Designing a minibinder against the bacterial VapC45 PIN like domain-containing protein

The target is the VapC45 PIN like domain-containing protein from Bacteria, and the binder is a 65-residue minibinder made of three helices. Every structure and every outcome below was computed by a structure prediction model; no assay has tested any of it.

Target sequence: MSRVKPAEVSFYLDADLLGLAHVLAALRPDVTFPGDPGIVIHKRERPPCPVLTPAAKDTEWIPVAAQNRWLIITRDRRIQEHRGEIIAVRESGARMVALSGPDARGTFEQLEIVMIQWRAITQLLTKPGPFIYTATRTSLRAVSLD
Starting design: MSKLKLTKMQVLPLAFYVRTGEFDRDNAEELLGRPFPSDEEFQEAKRIAKRALREYDRRAKRERR

In silico complex, binder last:
């Protein structure tokens, strides 16, 4: 009987959400983020994140997250970056939830969205990619990848 | 009646633990960085977290319209 078991990482929070990432990664072992050194928490050992730095570009980290089958949680992108994100998700098979709107400006508000939408977000863990959904306190809506 | 005071930044993660089914004394004490001095205070923290979760859900339902 082992007192410490390996964590199965399910979620990756990207660099735009590092405040939220630190909060969630301290609450549960299945959340990682760029530069995460790993930790033992709740008797589970989370390994270091293979994305070593929050400075990694979308073309670098999105394929890594897809290869690891993580559900990506990110902040909704500015319009000029949106097409590049869609292409990277479509080509890699990545699965992404983007926290959107005025409700997603700070760590507290971001955690509120995640808490309110938690059941819907966890159902997405079983859905094959590629996809992008946007999430607010009141909605979870698919984004066209075309 | 309650002697326990929790900040909004403490209550929200505790409510998240209620949502995920991971609320227990060990997890709550780790989050707060201290042991509860009594079971009564632990149970009060649980009540606060459950109430907060219900209020967040109620607010979100109203906002959908």

In the starting design, helix 1 of the binder lay along a largely greasy surface formed by the target's helices. Binder residues K8, M9 and L12 rested on target F108, with L12 also reaching L111, E112 and M115. Binder P13 and F16 met target L27, and F16 continued to L24, V114, M115 and W118. Polar contacts surrounded this core: binder Y17 and R19 hydrogen-bonded to the backbone of target L27 and M115, E22 formed a salt bridge with target R28, and N27 hydrogen-bonded to target H42. On helix 3, Y56 hydrogen-bonded to target E112, and E63 paired with target R137. Each candidate below was compared with the working design, meaning the best one so far.

The first candidate carried the replacement E30D, and predicted binding was essentially unchanged. E30, on helix 2 of the binder, had only grazed target I41 and H42, and D30 made no steady contact. Aspartate keeps the negative charge but is shorter, which probably explains the lost touch. The working design stayed as it was.

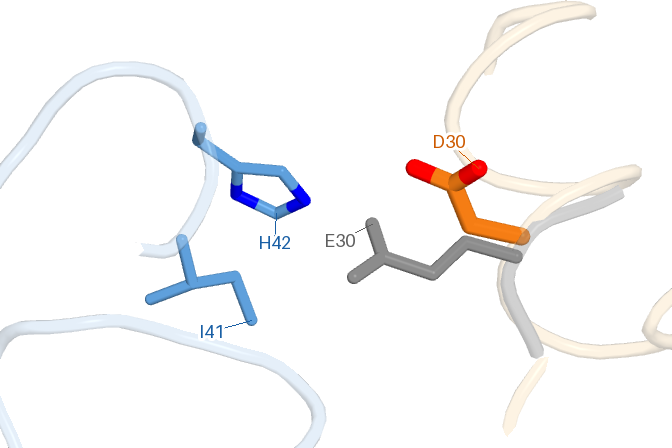
Close-up of E30D, with the old side chain in gray, the new one in orange and target residues I41 and H42 in blue. Only one of the repeated predictions is pictured each time, with dashes for its possible hydrogen bonds; some don't hold up in repeat predictions, and the text doesn't count them.

The next candidate combined L12N + R19H and was predicted to bind far more weakly. Both positions are on helix 1. L12 had sat among target F108, L111, E112 and M115, while R19 had hydrogen-bonded to the backbone of M115 and rested on W118. The model found no reliable pose for the variant. Polar asparagine probably suits the greasy patch poorly, but the pair cannot show how much each replacement contributed. Neither was kept.

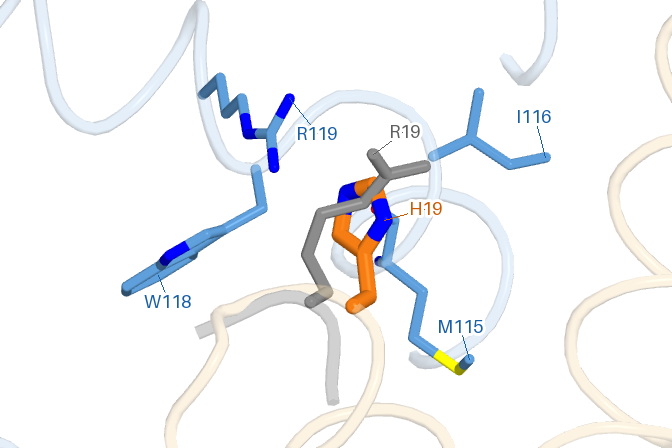
Close-up of R19H, with target residues M115, I116, W118 and R119.

L12S came next, alone, and predicted affinity decreased sharply. The leucine's contacts with target F108, L111, E112 and M115 could not be compared with new ones, because the pose was again unreliable. Serine is small and polar, so it likely cannot fill the space that leucine filled. This single replacement shows that changing L12 can be enough for a large predicted loss. L12 was retained.

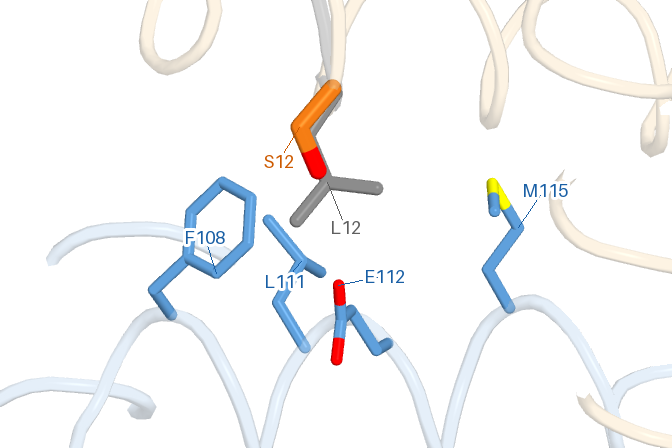
Close-up of L12S, laid onto the earlier design's pose, with target residues F108, L111, E112 and M115.

The candidate with E22W was predicted to bind more weakly. E22 is in the loop after helix 1, where it had formed a salt bridge with target R28. W22 lay against target P29 and H42 instead, and binder R59 gained a salt bridge with target E112. Those new contacts did not make up the difference, perhaps because tryptophan has no charge to offer R28. E22 remained.

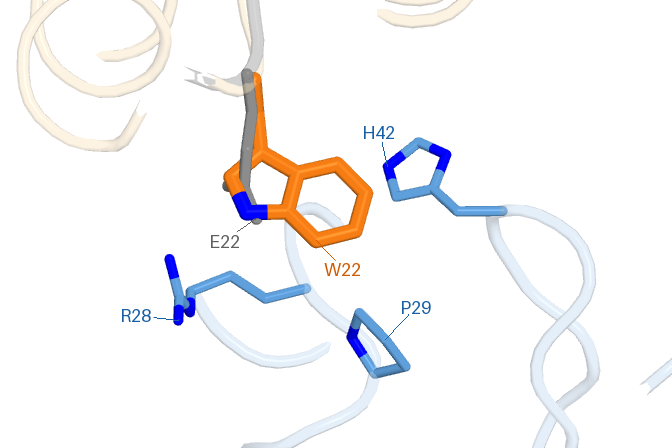
Close-up of E22W, with target residues R28, P29 and H42.

F16Y, on helix 1, was predicted to impair binding. F16 had been buried against target L24, L27, V114, M115 and W118, and the tyrosine version had no dependable pose. The two side chains differ only by a hydroxyl group, so the likely problem is a polar group placed in greasy surroundings. The working design kept F16.

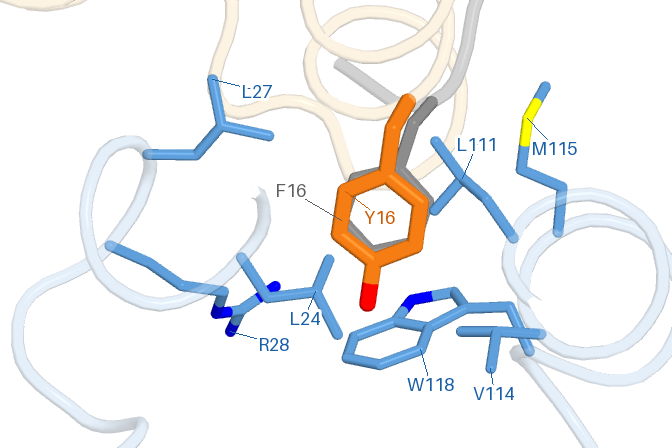
Close-up of F16Y, with target residues L24, L27, R28, L111, V114, M115 and W118.

Y17F + Y56F were tried together, and predicted binding was reduced. Y17, on helix 1, had hydrogen-bonded to the backbone of target L27; Y56, on helix 3, had hydrogen-bonded to target E112 and rested on M115 and I116. Phenylalanine can make neither hydrogen bond, a plausible cost, but the pose was unreliable and the two effects cannot be separated. Both tyrosines stayed.

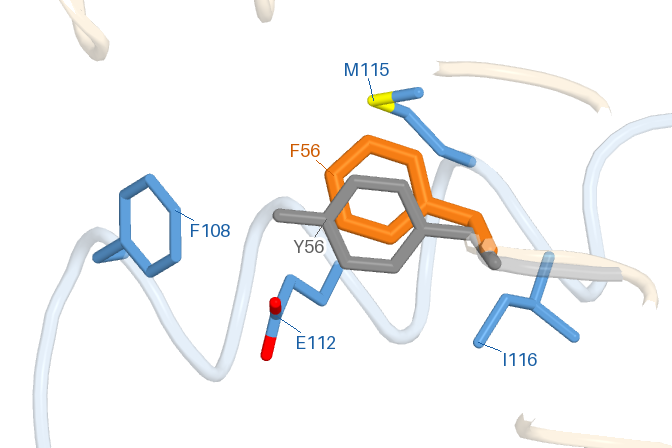
Close-up of Y56F, with target residues F108, E112, M115 and I116.

With L31K, the candidate was predicted to bind more weakly. Position 31 is on helix 2, and both the old leucine and the new lysine lay against target L27. The contact therefore survived on paper while the prediction worsened. A likely reason is that a charged side chain is a poorer partner for a leucine than another leucine is. L31 was kept.

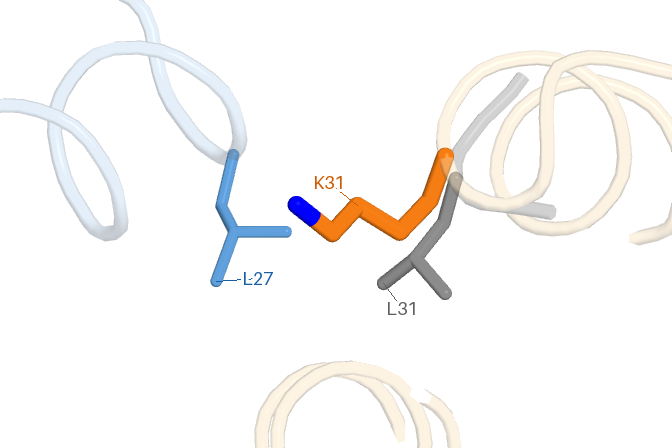
Close-up of L31K, with target residue L27.

L12I left predicted affinity about where it was. Isoleucine still rested on target F108 and L111, although the contacts with E112 and M115 were no longer seen. Leucine and isoleucine are equally greasy and similar in size, which probably accounts for the tolerance. The replacement looked harmless in the prediction but was not carried forward.

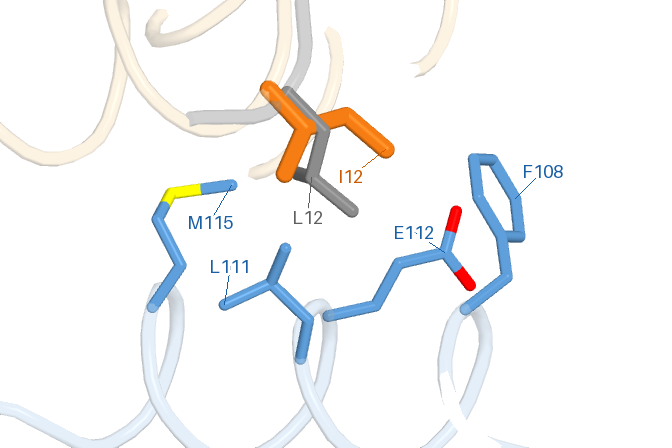
Close-up of L12I, with target residues F108, L111, E112 and M115.

R19V was predicted to be harmful. Valine kept contact with target M115 and W118, but it could not reproduce arginine's hydrogen bond to the M115 backbone. It also removed a positive charge lying close to the target's R119, and that brought no visible benefit. Elsewhere, binder R59 gained a salt bridge with target E112 while Y56 lost its hydrogen bond to the same residue. The missing polar contact at R19 is a likely part of the cost. R19 stayed.

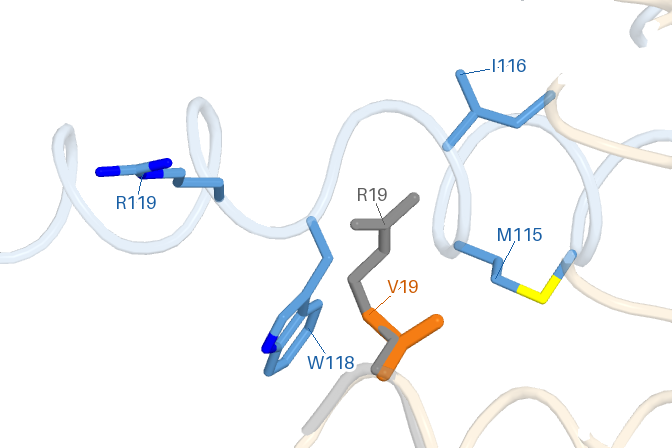
Close-up of R19V, with target residues M115, I116, W118 and R119.

P13G + L31H formed the next candidate, and predicted binding improved. On helix 1, P13 had rested on target L27 and L111, whereas G13 only just met L27. On helix 2, H31 still lay against L27, as L31 had. Binder Y56 also lost its hydrogen bond to target E112. The listed contacts thus became fewer, and they do not explain the gain; nor can it be assigned to either replacement. Both were carried forward into the working design.

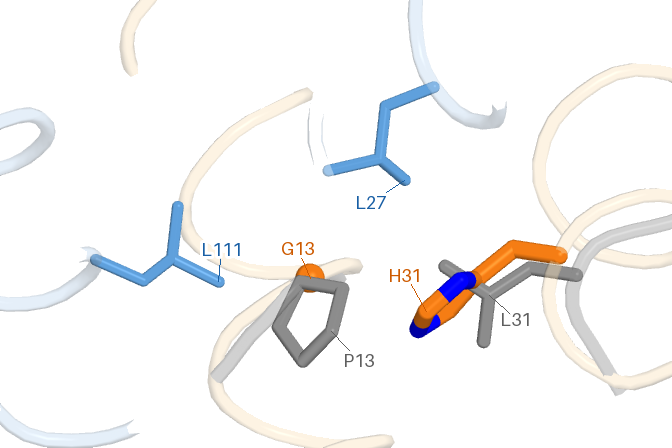
Close-up of P13G and L31H, with target residues L27 and L111.

Y56F was then tested by itself, and the candidate was predicted to bind more weakly. Y56 had been resting on target E112 and M115, and F56 kept only M115. Binder L12 also lost its contacts with E112 and M115, while M9 gained one with target V23. The loosened L12 contacts may be part of the cost, though the contacts alone do not settle why so small a change mattered. Y56 was retained.

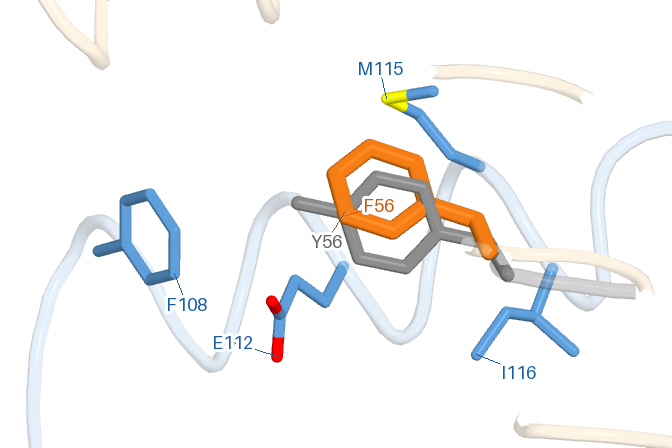
Close-up of Y56F, with target residues F108, E112, M115 and I116.

For R19W, the predicted loss of affinity was large. The arginine had hydrogen-bonded to the backbone of target M115 and rested on W118, close to the like-charged R119. No reliable pose emerged with tryptophan. This side chain is bulky and uncharged, so it probably cannot stand in for a long, charged arginine. The working design was left alone.

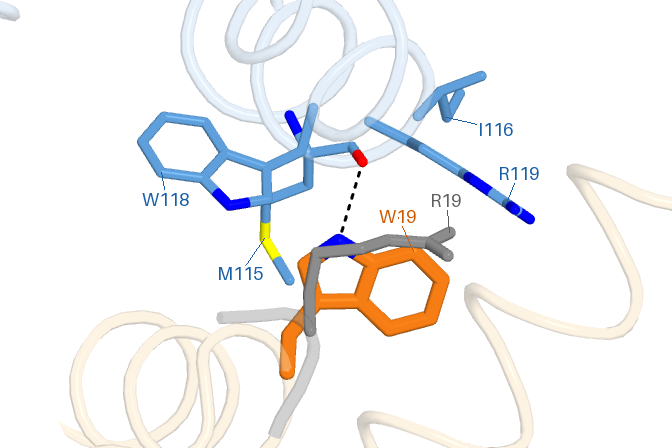
Close-up of R19W, with target residues M115, I116, W118 and R119.

G13Q was predicted to be helpful. G13 had offered target L27 almost nothing, while Q13 lay against both V23 and L27. Binder F16 also gained contact with L27, and Y56 regained its hydrogen bond to target E112, although N27 lost its own to H42. Glutamine's longer side chain, able to cover surface that glycine leaves bare, is the likely source of the gain. Q13 joined the working design.

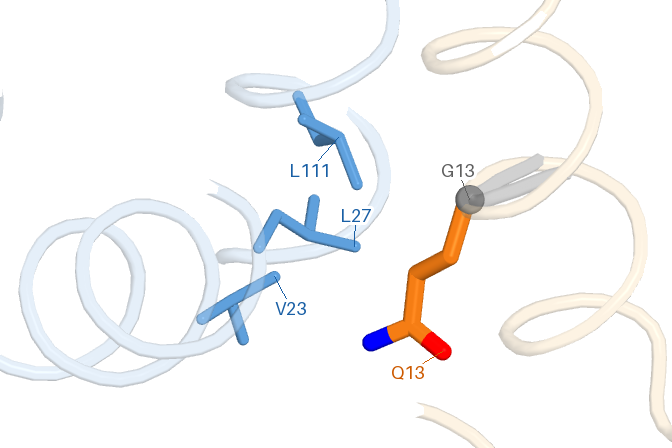
Close-up of G13Q, with target residues V23, L27 and L111.

L12I + R19M gave a candidate predicted to bind far more weakly. I12 kept all of leucine's partners, target F108, L111, E112 and M115, and M19 still rested on M115 and W118. What disappeared was arginine's hydrogen bond to the M115 backbone, along with a contact between binder L53 and M115. Since L12I alone had been harmless in an earlier design, the loss of R19 is the likelier cause, though this pair does not prove it. Neither replacement was kept.

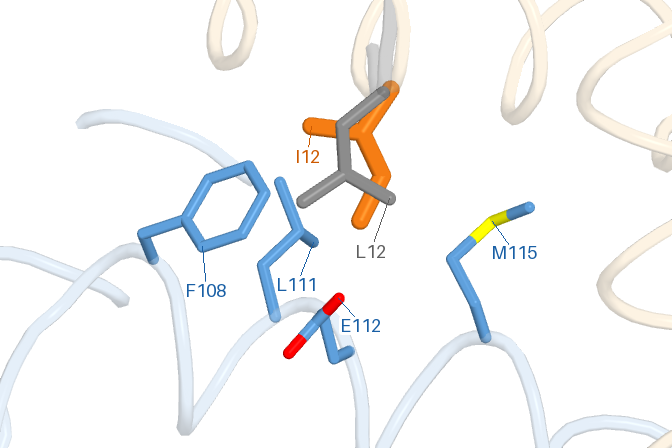
Close-up of L12I, with target residues F108, L111, E112 and M115.

With K3N + A28V, predicted affinity increased. K3 is in the loop before helix 1 and A28 is on helix 2; neither touched the target steadily before or after. Binder E30 gained contact with target I41, and Y56 lost contact with I116. These small shifts do not explain the improvement, and the two replacements cannot be told apart. Both entered the working design.

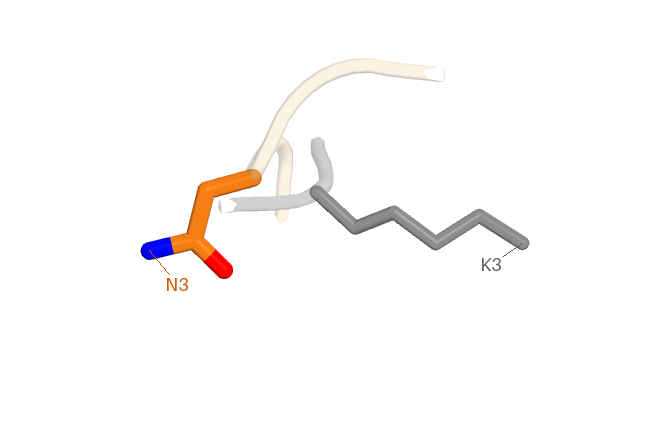
Close-up of K3N, with no target residue close enough to be drawn.

A15V, on helix 1, produced no real change in predicted binding. A15 had only brushed target M115, and V15 made fuller contact with it. In exchange, binder F16 lost its contact with target R28, and A60 lost its contact with I116. The extra greasy surface of valine may simply have been offset by these losses. A15 stayed.

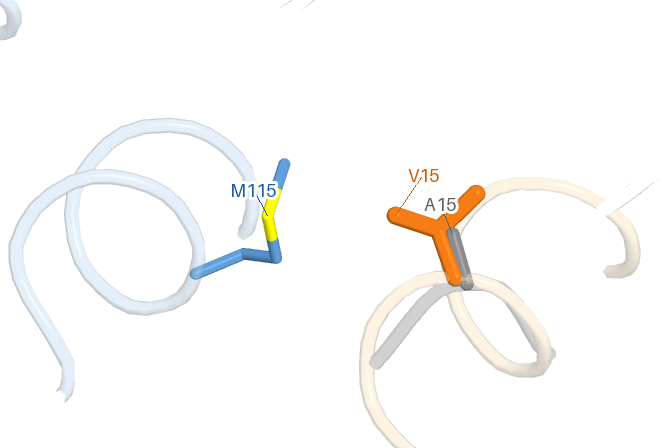
Close-up of A15V, with target residue M115.

Y56A was the next candidate, and it was predicted to bind more tightly. Y56 had hydrogen-bonded to target E112 and rested on E112 and M115; A56 touched only I116. Meanwhile binder M9 gained contact with target T107, and F16 with L111. Alanine is far smaller than tyrosine, so less crowding on helix 3 is a possible reason, and one that would also fit the poor showing of the similarly large phenylalanine. A56 was carried forward.

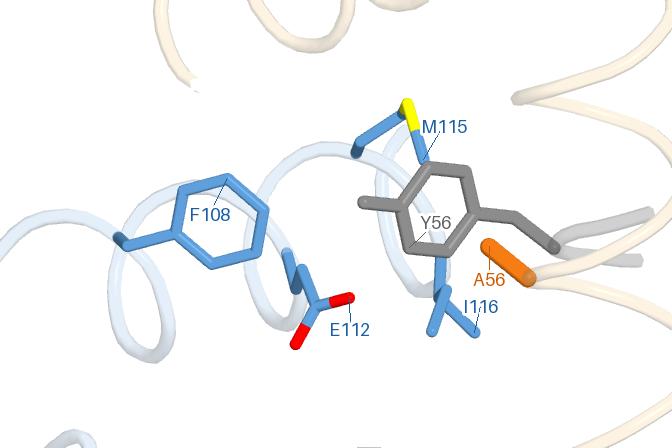
Close-up of Y56A, with target residues F108, E112, M115 and I116.

Y17E + L53V reduced predicted binding. Y17 had hydrogen-bonded to the backbone of target L27 and to H42, while E17 scarcely met L27. V53, on helix 3, still rested on M115, as L53 had. Binder E22 also lost its salt bridge with target R28. Glutamate lacks tyrosine's aromatic ring, which probably weakened the fit, but the share due to L53V is unknown. Both original residues remained.

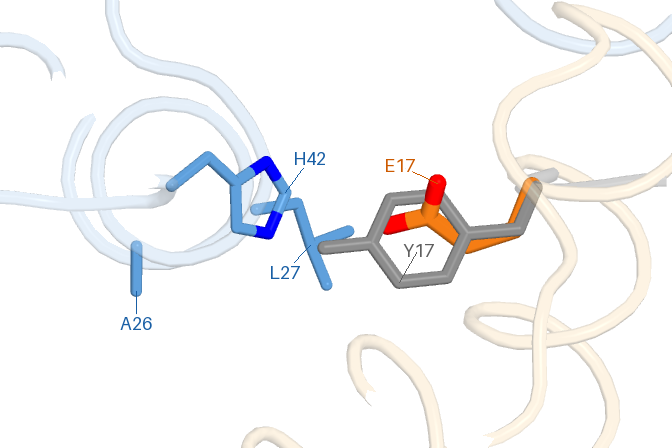
Close-up of Y17E, with target residues A26, L27 and H42.

L12D + R59K was predicted to impair binding severely. L12 had again been resting on target F108, L111, E112 and M115, and R59, on helix 3, had formed a salt bridge with E112. No trustworthy pose was found. A negative charge among greasy residues and near E112 is a likely problem, while the effect of R59K remains unresolved. The working design did not change.

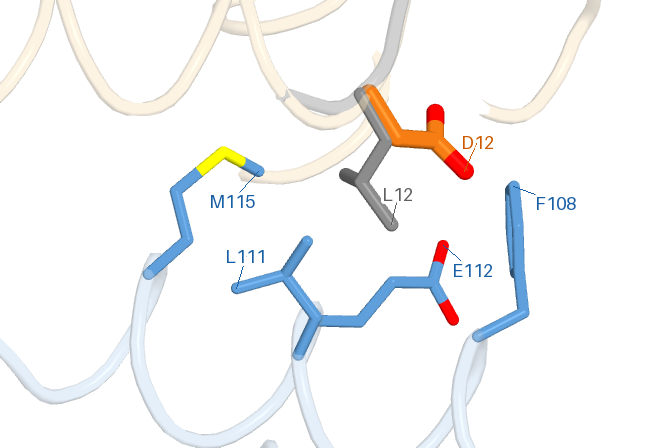
Close-up of L12D, laid onto the earlier design's pose, with target residues F108, L111, E112 and M115.

The best design overall was therefore the one that came out of Y56A. It differs from the start by K3N, P13Q, A28V, L31H and Y56A, and its predicted binding is far better than the starting design's.

Final design: MSNLKLTKMQVLQLAFYVRTGEFDRDNVEEHLGRPFPSDEEFQEAKRIAKRALREADRRAKRERR

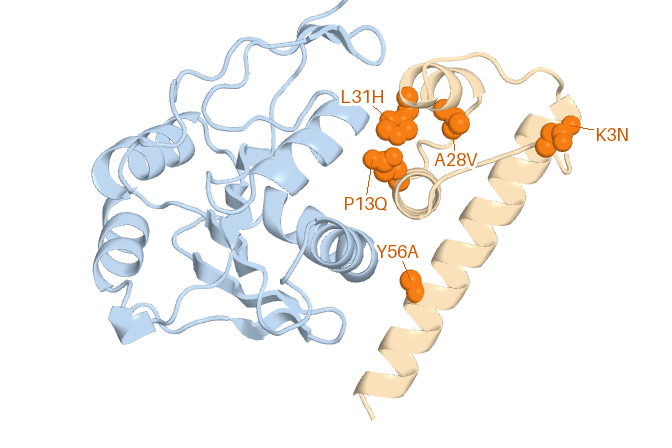
The whole final complex, with the target in pale blue, the binder in pale orange and the side chains that differ from the start as orange spheres.

The predictions favor a binder whose first helix presents a greasy face to the target and frames it with well-placed polar groups. At position 12, that means a greasy, medium-sized side chain facing target F108, L111, E112 and M115: leucine served throughout, isoleucine alone was tolerated, and serine alone was very costly. Asparagine and aspartate also failed there, though each came with a second replacement. Position 16 needs phenylalanine in its pocket of target leucines, V114, M115 and W118; even tyrosine was predicted to be worse.

Position 19 favors arginine, which can reach the backbone of target M115. Valine and tryptophan each lost on their own, and histidine and methionine lost in pairs, so the nearby R119 is no reason to remove this charge. Tyrosine looks preferable at position 17, but phenylalanine and glutamate were tried there only in combination. At position 22, a negative charge facing target R28 was favored over tryptophan.

Position 13 gained from glutamine over glycine, consistent with a side chain that can cover V23 and L27. Near the same L27, position 31 did poorly with lysine; histidine arrived in a winning pair, so its own merit is uncertain. On helix 3, alanine at position 56 outdid tyrosine, while phenylalanine did worse, so a hydrogen bond to E112 from there is not essential. Position 30 tolerated aspartate and position 15 tolerated valine. K3N and A28V helped only as a pair, by a route the contacts do not reveal. The main things to avoid are polar or charged side chains within the greasy core and the loss of R19, and contact counts alone are a poor guide, since some improved designs touched the target less at the replaced positions.